Designing a minibinder against a Paenibacillus DUF6985 protein

The target is a DUF6985 domain-containing protein from Paenibacillus, possibly just one domain of it. Its binding site combines helices, strands and loops, with tyrosines and aliphatic side chains set among acidic ones.

Target sequence: MDQLIKITEKDADIQLGEFVSTNFKKIKYDKNGCDVIVEPPFKSAQITVRMNDGVDLAYAEQCAKHFNNLSPDTICKLLESSWQFCLKYCDYYGEELPEIKELNELLYYIEPFCIDIDKPKSSDTAYTVELHCDWDVEHGMSWIIRNSEVLYVGVGMVHFQLNAWEDFDAYKNNEGNFVFGVPNWE

Starting binder, 65 residues long: MSEAEERRFLMLSDMYLKARDRYAQLKSKGYSPESEKMKKIDRNRKEAHKEATEIDPEFAKRYPD

Modelled complex:
């Protein structure tokens, strides 16, 4: 199919759509311990797309396709940083850590549900991913991605405060964002 | 207040509230205030309160600590 996004709602300032995630697969083991099933990583493979003012469908399609084609290296950076966020969060609040044996198992504790797209300032592909995560059910987790760079992994609902275009320097130069301190984007 | 200060304030405010509520929750479950876990949460709560109050002194009036 040439178009991923199905438009679902239009507001004065925001247009909503949805697309199907084809990334972040889980591995199940059969009764014999063999790798036999690859499932979508989430309860629903459906991702909501928020197109803020000035975002056309063509750019939103570019972002959705980008999300579905993240490189293994970028996925690894996202998961490594998500684990660091989990460690910092749980240590700060005295929460129990999710039990994982390897990084890929973190996919059982997170669930992307939305990409939030702001008006582009260049041809770069940049967007925010909002996720549910088991260690912070109230706010979840956010990822901010621009091209191959992971700009932010931390406390969720960040699209109300930061975006990949206007706030990039705030991540690097704002010492007050200690939960945002993901070293991978150097 | 700059946008960067406002973002930091909102984050510190949330961190304070979560740490406060978590401390109370664990205390109600019988965790000792002298345990290292409880001391850490209490210290984190106080630090977040202090930093939030430095940005906006009205925070301390709303949440006396």

The binder meets the site with two helices, and every substitution below is in the binder. All structures and binding outcomes here are computed predictions, not laboratory measurements.

1. M15A, in helix 1, is predicted to bind much more weakly than the starting design. Both residues touch the target's Y92, but alanine probably leaves empty much of the space that methionine's long, flexible, nonpolar side chain fills.

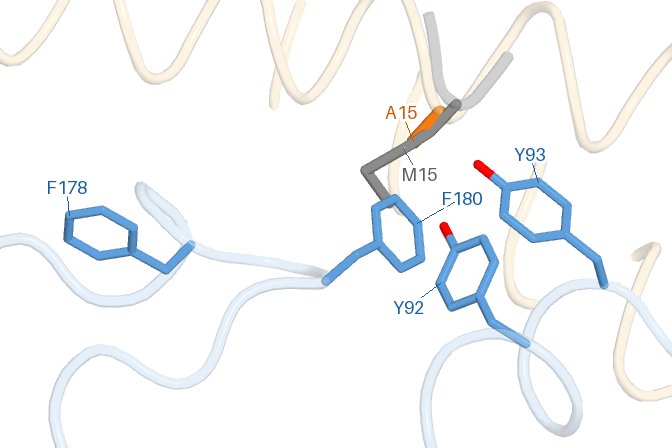
M15A near target Y92 and Y93, with the old side chain gray, the new one orange and target residues blue. Throughout, dashed lines are the polar contacts of just the one model drawn; the description keeps to bonds found in a majority of the models.

2. K18L/A19W/R22Q, all in helix 1, also has far weaker predicted binding, and its placement is uncertain. Originally, K18 and A19 lie against target Y93, K18 pairs with D136, and R22 pairs with E95 while hydrogen-bonding to the backbone of Y93 and G94. Lost charges or a crowded tryptophan could each be responsible.

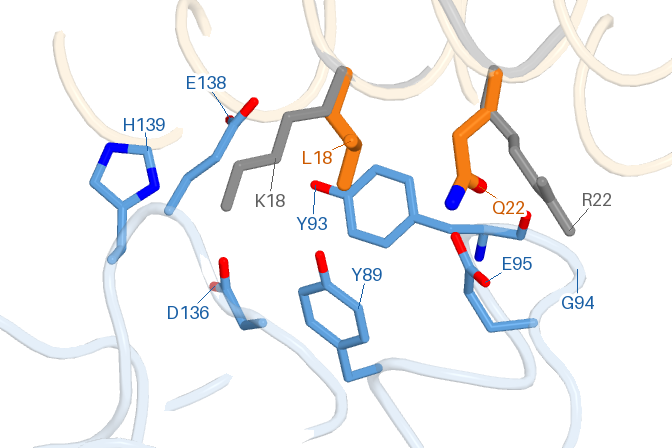
K18L and R22Q overlaid on the earlier pose, near target Y93, E95 and D136.

3. R7F, in helix 1, is predicted to bind more tightly. Arginine touches the target's Q161 and L162, while phenylalanine also reaches Y152, V158, Y171 and F180. This largely hydrophobic patch seems to suit an aromatic ring better than a charge. Nearby, binder A4 and R8 gain contacts, though E3 now sits close to the similarly charged target E166. This mutant becomes the best design so far.

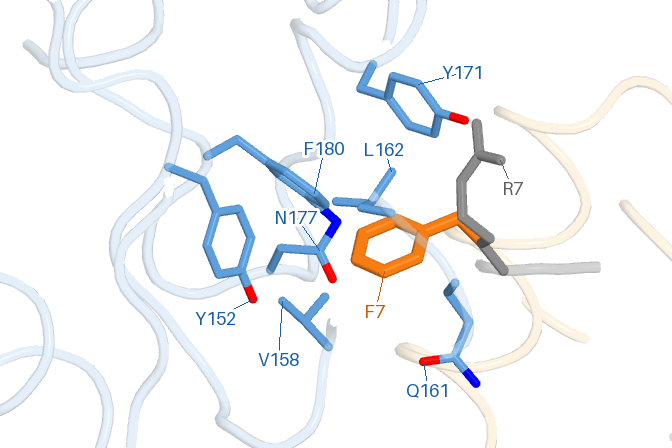
R7F among target Y152, V158, Q161, L162 and Y171.

4. With K18L/N44F/A48M, predicted binding is much weaker than for the R7F design, and no reliable pose emerges. Leucine cannot reproduce K18's polar bonds to target D136 and H139. In helix 2, phenylalanine removes the N44 side chain's hydrogen bond to the backbone of target Y92, and methionine adds bulk where A48 only grazes that tyrosine.

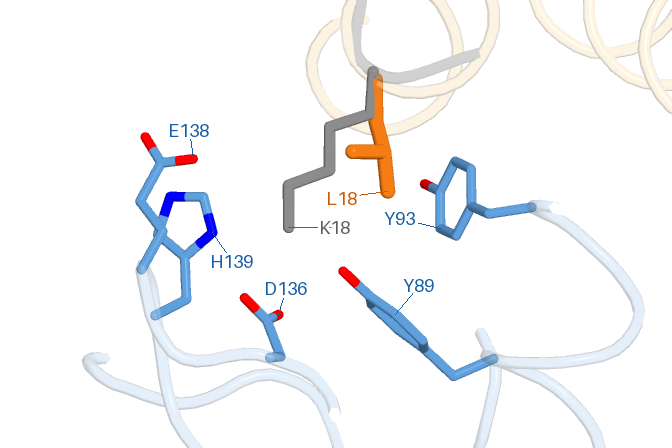
K18L overlaid on the earlier pose, near target Y93, D136 and H139.

5. M15N/A19L/N44L is predicted to bind far more weakly, with no dependable placement. All three original residues lie against the target's Y92 or Y93. The mutant makes a nonpolar contact polar, enlarges a small side chain and removes a hydrogen-bonding amide, and their effects cannot be separated.

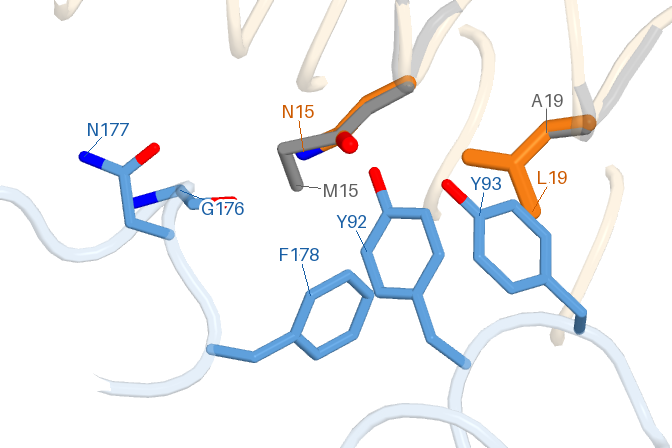
M15N and A19L overlaid on the earlier pose, beside target Y92 and Y93.

6. R8K, in helix 1, leaves predicted binding about the same. Lysine still rests against the target's N174 but loses arginine's hydrogen bond to it, which suggests that bond contributes little. R8 stays.

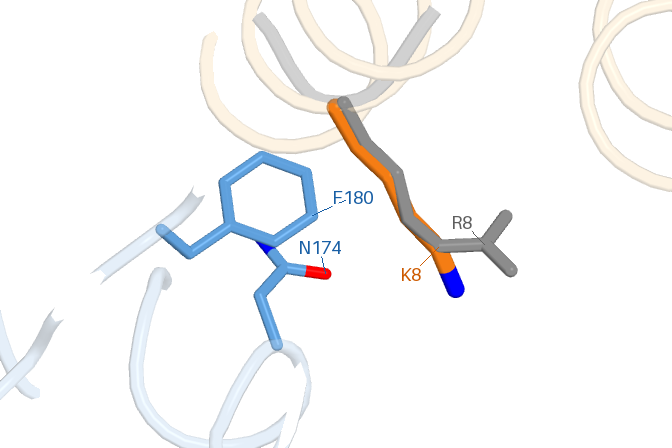
R8K near target N174 and F180.

7. N44F by itself is predicted to bind much more weakly, and the model cannot place it confidently. Asparagine fits against target Y92 and hydrogen-bonds to its backbone. A phenyl ring cannot make that side-chain bond and may be too large for the space. This substitution could be enough to explain mutant 4, though that does not clear its companions.

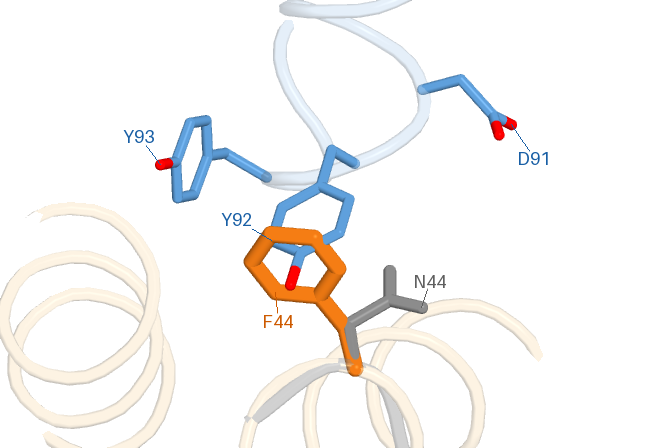
N44F overlaid on the earlier pose, beside target D91, Y92 and Y93.

8. K37R, in helix 2, makes no appreciable difference to predicted binding. Arginine keeps the contact with target G94 and adds a hydrogen bond to its backbone, while binder R8 loses touch with N174. An extra hydrogen bond need not bring a net gain, and K37 is retained.

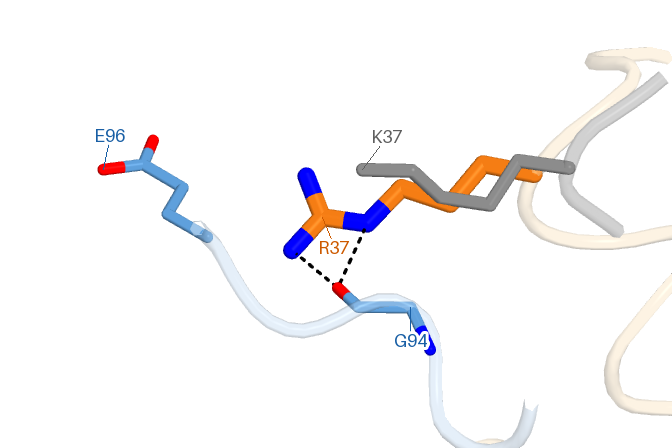
K37R near target G94 and E96.

9. E3K/L10R/K18H, all in helix 1, is predicted to bind more tightly. K3 replaces a likely repulsion from target E166 with a salt bridge, and R10 touches Q161 as leucine did. H18 gives up lysine's bonds to D136 and H139 but lies against both Y89 and Y93, and binder K40 settles against D91. The charge reversal and the ring contacts are both plausible contributors, but neither is tested alone. All three substitutions join R7F in the best design so far.

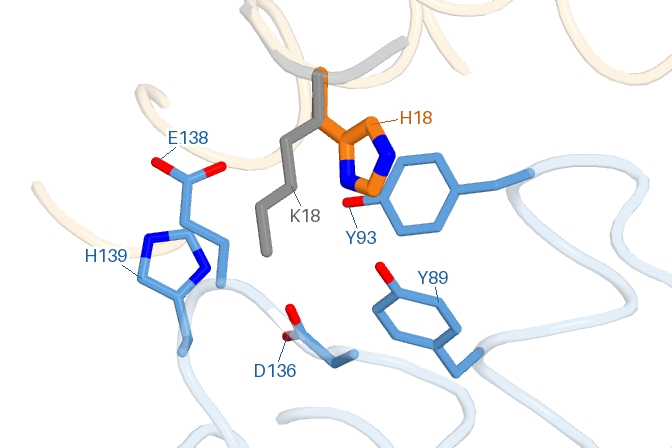
K18H near target Y89, Y93, D136 and H139.

10. R22H/K37L/E51D falls far below this new best in predicted binding and has no trustworthy pose. Histidine is shorter than arginine and mostly neutral, so it probably cannot bridge target E95 and the neighboring backbone as R22 does. The helix 2 substitutions may also matter: K37 rests on G94, although E51 only brushes E175.

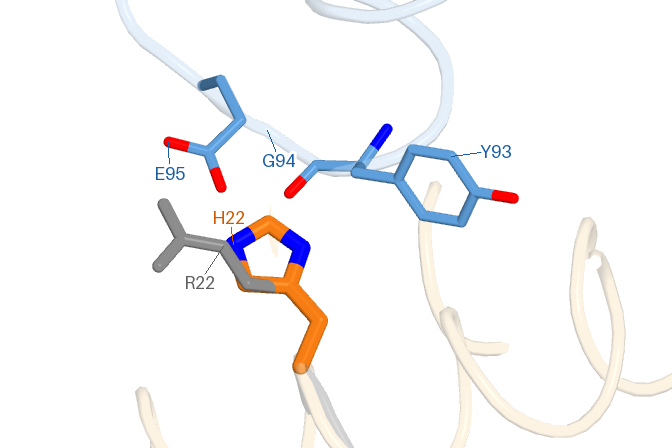
R22H overlaid on the earlier pose, near target Y93, G94 and E95.

11. For R22Y/N44R/A48I, binding is predicted to be much weaker, and the arrangement is uncertain. Tyrosine cannot form R22's salt bridge with target E95, while arginine and isoleucine both add bulk near Y92. Arginine can donate hydrogen bonds, but its length may prevent it from copying N44's geometry.

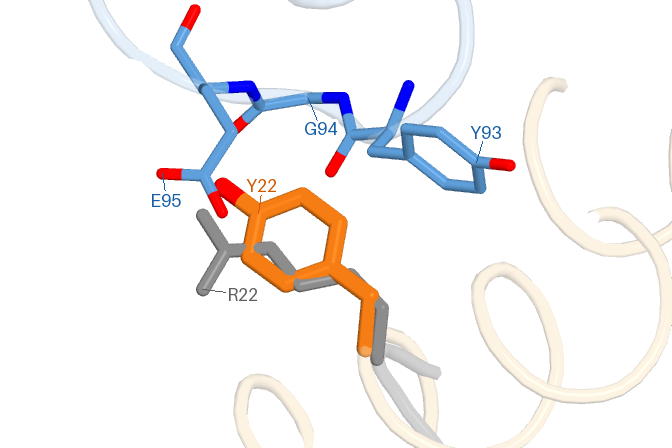
R22Y overlaid on the earlier pose, near target Y93, G94 and E95.

12. I41V, in helix 2, is predicted to bind about as well as the best design so far. Valine is a carbon smaller yet still touches the target's Y93, so either branched hydrophobic side chain appears adequate. I41 is kept.

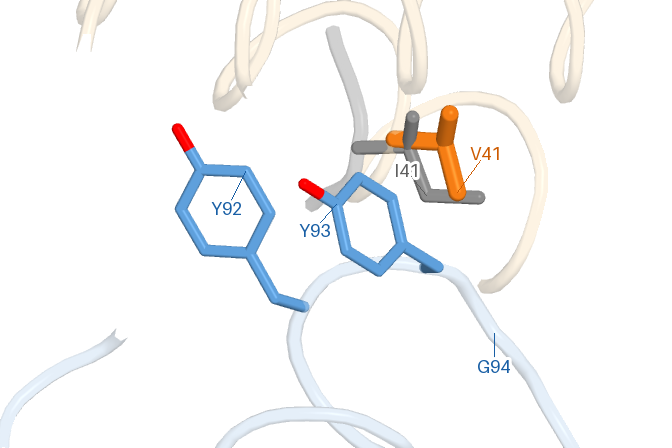
I41V beside target Y92, Y93 and G94.

13. A4D/M15L/N44H is predicted to bind far more weakly and finds no convincing pose. Aspartate puts a charge where A4, early in helix 1, nestles against target A170 and Y171. Leucine preserves hydrophobicity and histidine can hydrogen-bond, but both change the shape presented to Y92. Any of the three could be at fault.

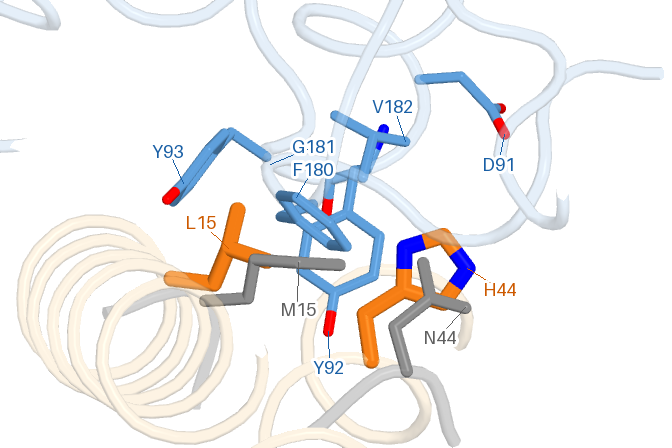
M15L and N44H near target D91, Y92 and Y93.

14. D14E/H18V/R22E, all in helix 1, gives much weaker predicted binding, with the placement in doubt. D14 has only a glancing contact with target Y93, so the other substitutions are likelier causes. Valine removes the ring lying against Y89 and Y93, and glutamate could turn R22's attraction to E95 into repulsion.

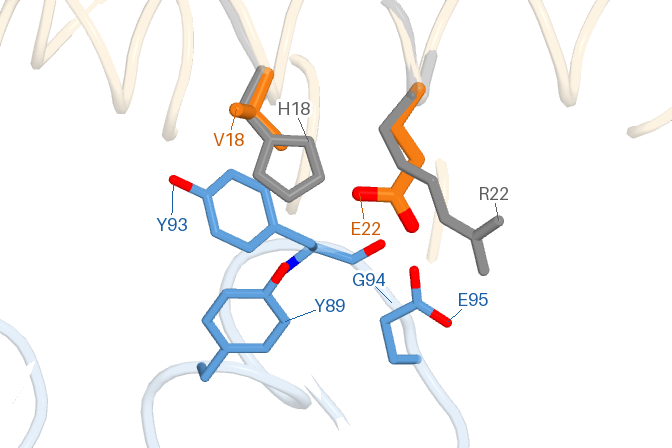
R22E and H18V overlaid on the earlier pose, near target Y89, Y93 and E95.

15. F7H/M15K/N44Q is predicted to bind much more weakly, again without a settled pose. Histidine offers a more polar ring to the target patch around V158 and L162, and lysine brings a charge to Y92. Glutamine keeps N44's amide but extends it by a carbon, which may misplace the hydrogen bond.

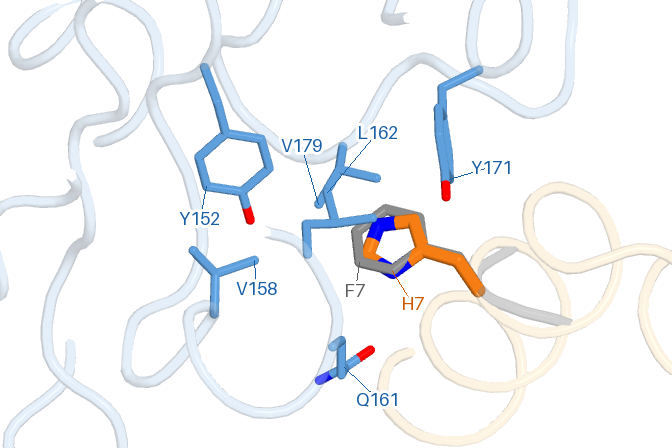
F7H overlaid on the earlier pose, among target V158, Q161, L162 and Y171.

16. Predicted binding is far weaker for R8Q/A19N/N44I, whose position on the target is unresolved. R8 now only skims the target loop from E175 to N177. More suspect are the larger, polar residue replacing A19 against Y93 and the loss of N44's amide beside Y92.

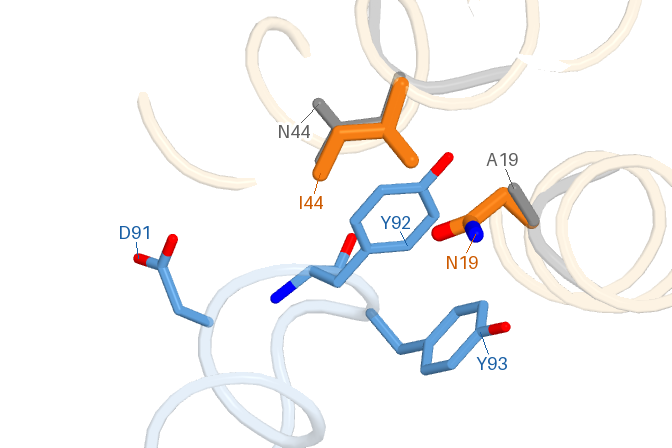
N44I and A19N overlaid on the earlier pose, near target Y92 and Y93.

17. K3N/A4L/R8L is predicted to bind more weakly. N3 trades the salt bridge with target E166 for a hydrogen bond, L4 touches Y171 but no longer A170, and L8 makes no lasting contact. Binder H18 gains a hydrogen bond to Y89, but F7 loses Y171 and K40 fits less closely against D91. The bulkier L4 may be holding the helix away from the target.

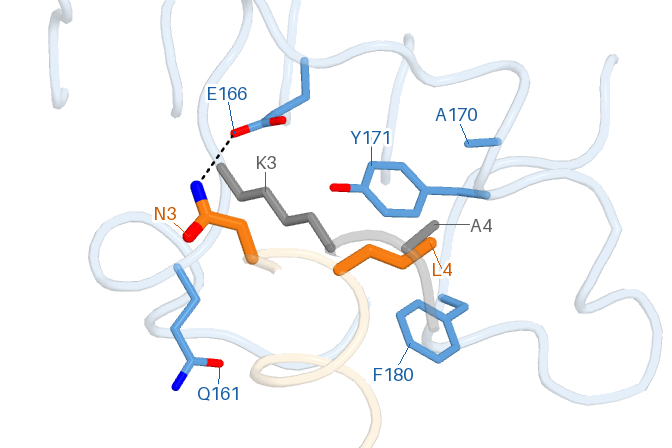
K3N and A4L near target E166, A170 and Y171.

18. F7R/M15Q/H18K is predicted to bind much more weakly. The binder shifts, and A4 loses target Y171. R7 keeps only Q161 and L162, while K18 regains D136 but loses Y89. Q15 still touches Y92, though with a polar tip. The result fits the earlier evidence for F7 and M15, without isolating either.

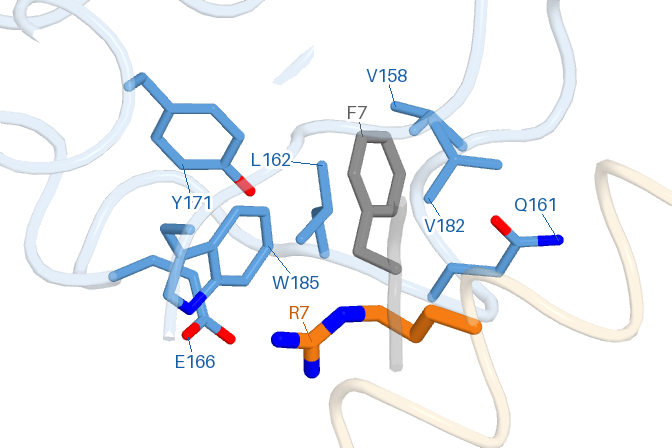
F7R among target V158, Q161, L162 and Y171.

The best design overall is mutant 9, which carries E3K/R7F/L10R/K18H. It is predicted to bind much more tightly than the starting design, with a confidently modelled interface.

Final sequence: MSKAEEFRFRMLSDMYLHARDRYAQLKSKGYSPESEKMKKIDRNRKEAHKEATEIDPEFAKRYPD

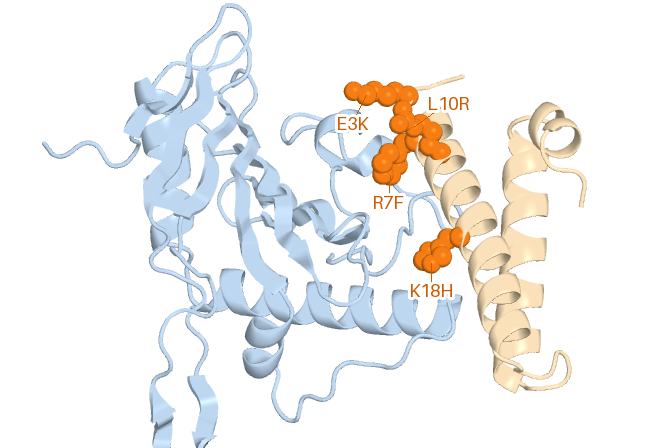
The final complex, with the target pale blue, the binder pale orange and the substituted side chains as orange spheres.

The predictions favor a binder that covers two patches of this target. The one around target V158, L162 and Y171 suits a nonpolar aromatic ring at binder position 7. The one around Y92 and Y93 favors methionine at 15 and asparagine at 44, whose short amide reaches the target backbone. Single substitutions support these three choices. Position 41 accepts isoleucine or valine, and positions 8 and 37 take lysine or arginine.

Combined substitutions suggest, less firmly, small residues at 4 and 19, histidine at 18 against target Y89 and Y93, and positive charges at 3 and 22 facing E166 and E95. Binder K40 likewise pairs with D91, though it is never varied. On these predictions, avoid shrinking M15, putting bulk in place of N44, returning a charge to position 7, or facing the target's acidic residues with more acids.